# Editing a nanobody against peptidoglycan-associated lipoprotein Pal

The target was the bacterial peptidoglycan-associated lipoprotein Pal: MDLNTKTLDEINKESPLQPVFFNLDSAEIAEDGQSALQQNSEILEQYDNWVVTVEGHCDERGTAEYNLALGERRALAARNYLVSLGIPADRVKTVSYGKEFPFDPGHSEDAWSKNRRAHFVVTGK

The starting nanobody, numbered sequentially along its chain, was: EVQLVESGGGLVQPGGSLTLSCAASGFTVSDYYMAWYRQAPGKKRELVAGIHDGGYTRYMDSVKGRFTISRDNAKNSVYLQMNSLRAEDTAVYYCARLDEDDGNVLTPKHWGQGTLVTVSS

All structures and binding effects described here were computed, and none was measured.

## Design 1

In the starting nanobody, the first parent sequence, Gly54Pro changed a CDR2 residue whose backbone hydrogen-bonded to that of Pal Thr123. In CDR3, Glu100Asp shortened the salt-bridge partner of Pal Lys93, and Leu106Val replaced a residue that paired with Pal's backbone at Thr94 and lay against Val95.

The variant was predicted to bind far worse and was dropped. It had no reliable pose. Proline restricts the backbone and lacks an amide hydrogen, but either shortened side chain could also have contributed.

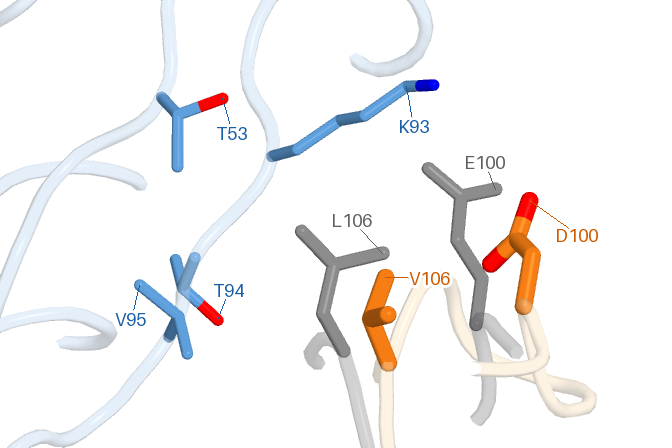
Leu106Val and Glu100Asp are overlaid on the parent pose near Pal Lys93, Thr94 and Val95, with old side chains gray, new ones orange and target residues blue. In every panel, a dashed line is a polar contact in that particular model; the text goes by what most predictions agree on, which may be fewer bonds.

## Design 2

Tyr56Ile replaced a CDR2 ring lying against Pal Asn12, Val121 and Thr123, and Tyr59Arg changed one that grazed Pal Phe101. In CDR3, Asn104Val replaced a residue that hydrogen-bonded to Pal Arg79, packed against Arg79 and Lys93, and paired with the Thr94 backbone.

This combination was expected to be a much stronger binder and became the parent sequence. Ile56 met Pal Asp9 and Val121, Arg59 stayed peripheral, and Val104 kept the Arg79 packing and backbone pairing. Binder His52 gained a hydrogen bond to Pal Glu55, and binder Tyr33 and Asp61 settled against Pal Tyr97 and Pro102, respectively, although binder Gly103 lost its bond to Arg79. The interface may have seated better overall, but no single edit could be credited.

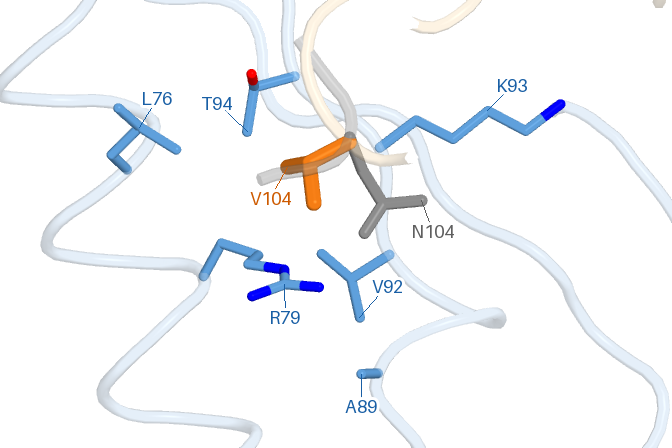
Asn104Val is shown near Pal Arg79, Lys93 and Thr94.

## Design 3

Val104Gln put a longer, polar side chain at the position contacting Pal Arg79 and Thr94.

The edit was predicted to strengthen binding and was carried forward. Gln104 packed against Pal Leu76 and kept a backbone hydrogen bond to Thr94, while binder Glu100 lost its packing and salt bridge with Pal Lys93. Glutamine's reach toward the Pal helix may have helped.

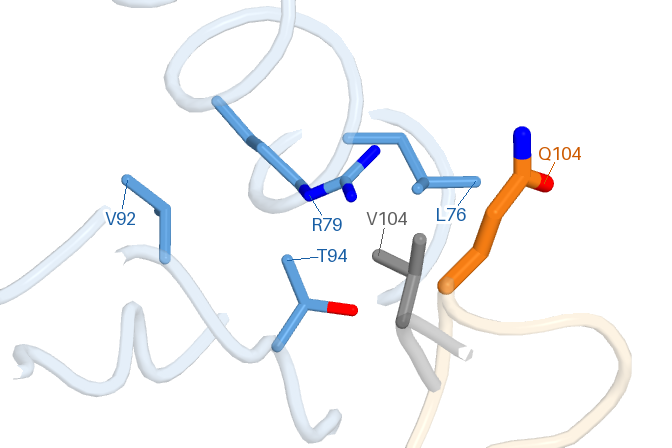
Val104Gln is shown with Pal Leu76, Arg79 and Thr94.

## Design 4

Gly54Thr added a branched side chain where CDR2 now only brushed Pal Leu8 and Thr123.

Predicted binding weakened sharply, so glycine stayed. No dependable pose emerged. The loop may need backbone angles that favor glycine, or may lack room for a side chain.

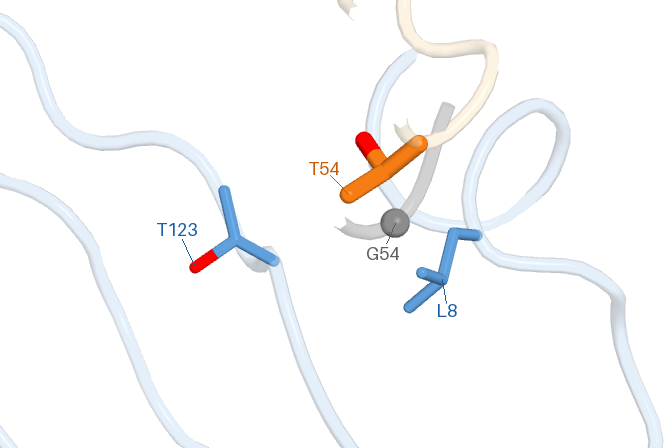
Gly54Thr appears beside Pal Leu8 and Thr123.

## Design 5

Tyr33Gln removed a CDR1 ring that packed against and hydrogen-bonded to Pal Tyr97. It came with Glu100Phe, at a residue just touching Pal Lys93, and Gln104Lys, at one contacting Pal Leu76 and Thr94.

The result was expected to be a far weaker binder and was discarded. Its placement was uncertain. Losing the ring or putting a positive charge near Pal Arg79 could have hurt, but neither was tested alone.

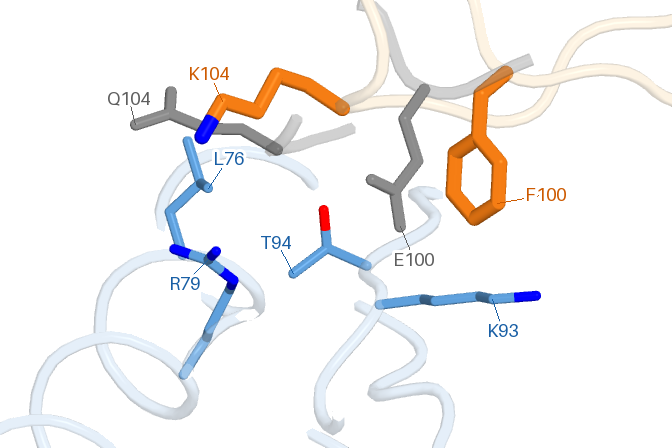
Gln104Lys and Glu100Phe are shown near Pal Leu76, Arg79 and Lys93.

## Design 6

His52Gly removed a CDR2 side chain that lay against Pal Thr53, Glu55 and Thr123 and hydrogen-bonded to Glu55 and Tyr97. Arg58Gln replaced a residue that formed a salt bridge with Pal Glu55 and rested on Tyr97 and Phe101. Glu100Tyr altered a light contact with Pal Lys93.

Together they were predicted to weaken binding greatly, and the parent sequence stood. No convincing complex was modelled, perhaps because Pal Glu55 lost its histidine and arginine partners at once.

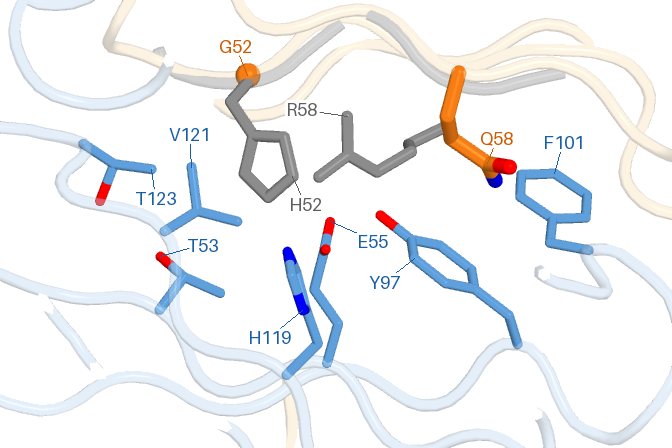
Arg58Gln and His52Gly are overlaid on the parent pose near Pal Glu55, Tyr97 and Phe101.

## Design 7

Arg58Gly alone removed the CDR2 side chain that reached Pal Glu55, Tyr97 and Phe101.

This design was predicted to bind much worse and was set aside. Although it gave no trustworthy pose, the loss suggested that arginine's charge and long packing surface mattered. Glycine may also have loosened the backbone.

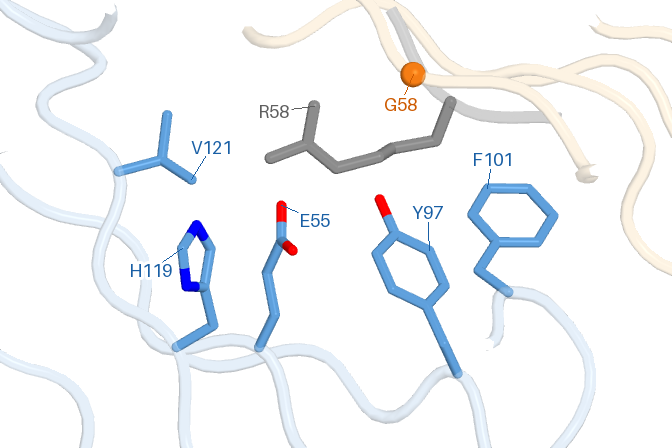
Arg58Gly is shown with Pal Glu55, Tyr97 and Phe101.

## Design 8

Gly54Asn introduced a small amide at the glycine skimming Pal Leu8 and Thr123.

A far weaker binder was expected, and the edit was not kept. The pose was unresolved. Asparagine often substitutes for glycine in turns, so the result hinted that space was also limiting.

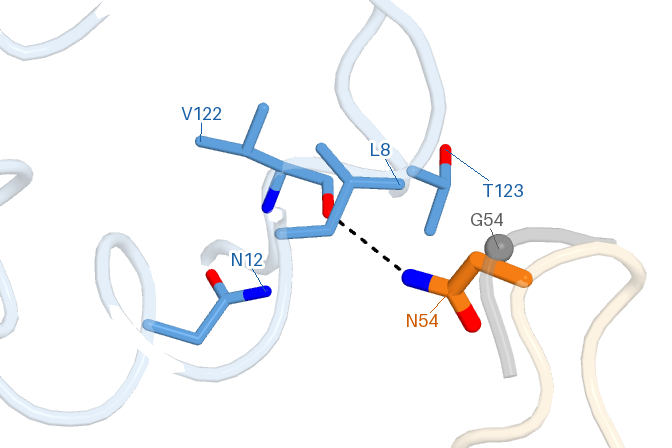
Gly54Asn appears near Pal Leu8, Asn12 and Thr123.

## Design 9

His52Ala trimmed away the ring that contacted Pal Thr53 and Thr123 and hydrogen-bonded to Glu55 and Tyr97.

The substitution was predicted to weaken binding severely, so histidine remained. The variant could not be placed reliably. A methyl group probably could neither fill the space nor satisfy the polar groups around it.

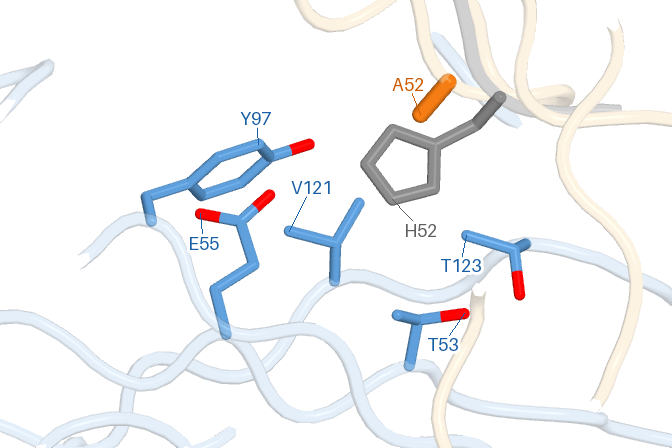
His52Ala is shown among Pal Thr53, Glu55, Tyr97 and Thr123.

## Design 10

Leu98Met exchanged a CDR3 leucine in faint contact with Pal Val95 for a more flexible hydrophobic residue.

The variant was predicted to bind better and became the parent sequence. Met98 made no persistent contact with Pal, so its contacts did not explain the gain.

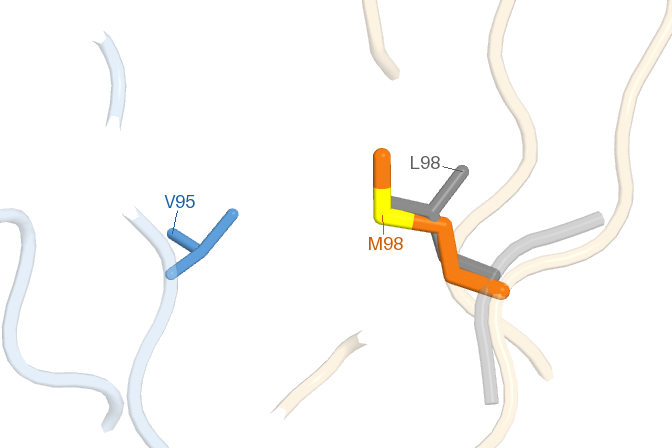
Leu98Met is shown with Pal Val95.

## Design 11

Gly54Asp placed a negative charge at the position lightly touching Pal Leu8 and Thr123.

Binding was predicted to be far worse, leaving the parent sequence unchanged. No credible pose was found. As with threonine and asparagine, crowding or backbone strain was a plausible cause.

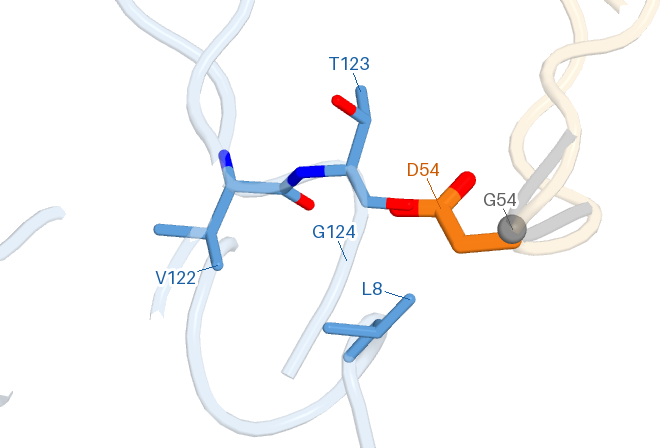
Gly54Asp is overlaid on the parent pose near Pal Leu8, Val122 and Thr123.

## Design 12

Gly54Arg put a large side chain beside Pal Leu8 and Thr123. Gln104Glu added charge to a residue now contacting Pal Arg79 and Thr94, and Val105Asn made polar a residue lying against Pal Glu72 and Leu76.

This design was expected to be a much weaker binder and was dropped. Its binding mode was unclear. Given the other results at position 54, losing glycine might have sufficed, leaving the CDR3 edits hard to judge.

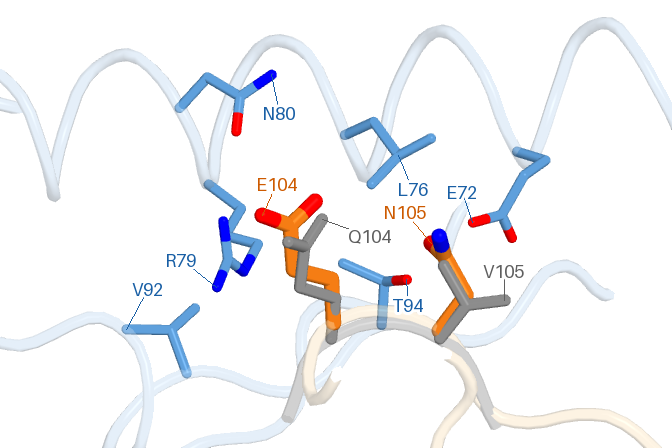
Val105Asn and Gln104Glu are overlaid on the parent pose near Pal Glu72, Leu76 and Arg79.

## Design 13

Ile56Ser shrank the side chain against Pal Asp9 and Val121. Arg58Met and Glu100Met removed the charges paired with Pal Glu55 and Lys93, the latter bridge having returned in the parent sequence.

The edits were predicted to weaken binding greatly and were not retained. No firm pose resulted. Methionine can pack but cannot form salt bridges, and serine offers little hydrophobic surface, so several losses may have combined.

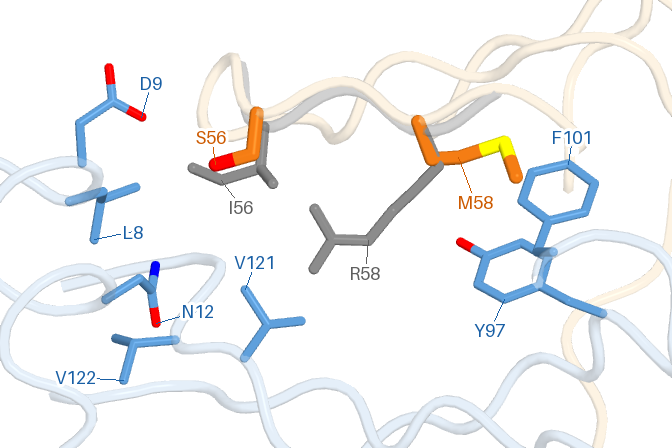
Arg58Met and Ile56Ser are overlaid on the parent pose near Pal Asp9, Tyr97, Phe101 and Val121.

## Design 14

Asp53Asn neutralized the CDR2 residue that formed a salt bridge with Pal Lys93, while nearly preserving its shape.

It was predicted to bind far worse, so aspartate stayed. Asn53 instead hydrogen-bonded to the backbone of Pal Thr123, and binder Ile56 lost its packing against Pal Asp9. The neutral bond apparently could not replace the charge pair.

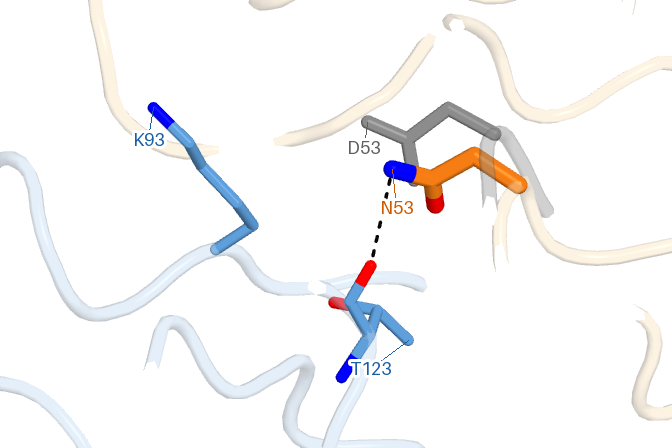
Asp53Asn is shown with Pal Lys93 and Thr123.

## Design 15

Tyr33Ile removed the ring bonded to Pal Tyr97, Asp53Tyr replaced a partner of Pal Lys93, and Arg58Thr shortened the side chain spanning Pal Glu55, Tyr97 and Phe101.

Much weaker binding was predicted, and the parent sequence was kept. The complex was poorly defined, but the outcome agreed with the single edits at positions 53 and 58.

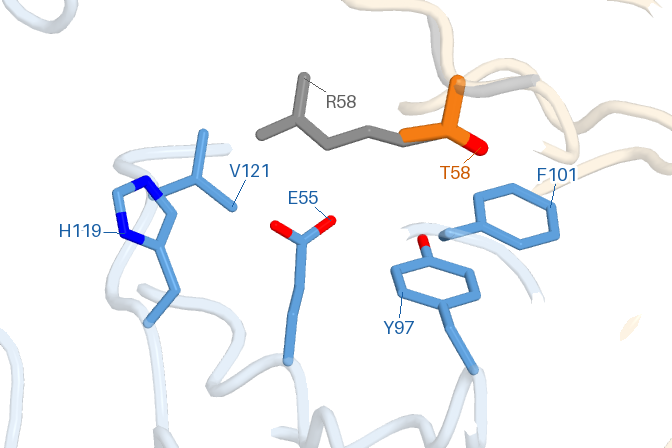
Arg58Thr is overlaid on the parent pose near Pal Glu55, Tyr97 and Phe101.

## Design 16

Ile56Phe put an aromatic ring where isoleucine rested against Pal Asp9 and Val121.

The variant was expected to be a far weaker binder and was discarded. Phe56 kept only the Val121 packing. A compact, branched side chain may fit this spot better, consistent with the combinations that replaced tyrosine or introduced serine here.

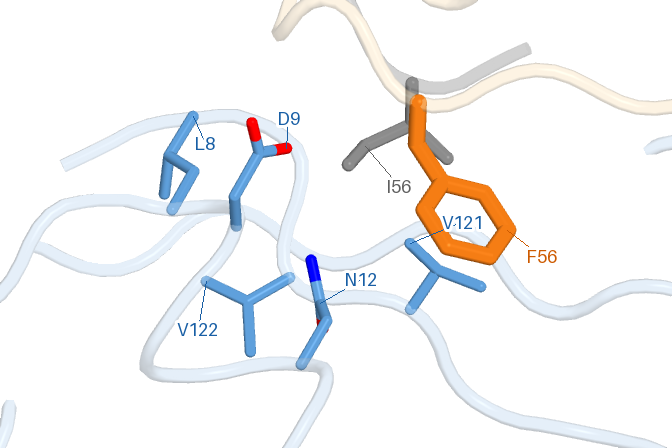
Ile56Phe is shown near Pal Asp9, Asn12 and Val121.

## The final nanobody and what Pal favors

Design 10 was the best overall, carrying Tyr56Ile, Tyr59Arg, Leu98Met and Asn104Gln. It had a confidently modelled interface and was predicted to bind far better than the start.

Its sequence was: EVQLVESGGGLVQPGGSLTLSCAASGFTVSDYYMAWYRQAPGKKRELVAGIHDGGITRRMDSVKGRFTISRDNAKNSVYLQMNSLRAEDTAVYYCARMDEDDGQVLTPKHWGQGTLVTVSS

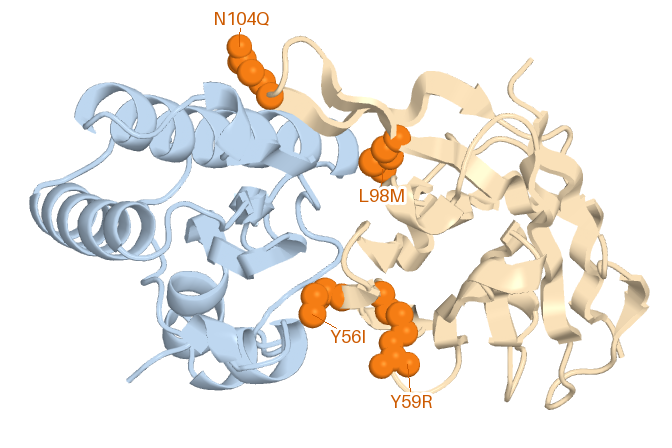
The whole final complex shows Pal in pale blue and the nanobody in pale orange, with side chains that differ from the start as orange spheres.

The predictions were clearest for the binder's CDR2. They favored His52 hydrogen-bonding to Pal Glu55, a negative Asp53 facing Pal Lys93, glycine at 54, and a compact hydrophobic Ile56 against Pal Asp9 and Val121. They also favored a long, positive Arg58 pairing with Pal Glu55 while covering Tyr97 and Phe101.

In CDR3, they preferred glutamine over valine at 104 and, for unclear reasons, methionine over leucine at 98. The best model also paired binder Tyr33 with Pal Tyr97, binder Glu100 with Pal Lys93, Val105 with Pal Glu72 and Leu76, and Leu106 with the Pal strand at Thr94 and Val95. In the framework, Leu47 and Met60 covered Pal Phe101, and Lys44 bridged to Pal Glu65. These supporting residues were never edited alone.

The predictions argued against adding a side chain at 54, truncating His52 or Arg58, neutralizing Asp53, or placing phenylalanine at 56.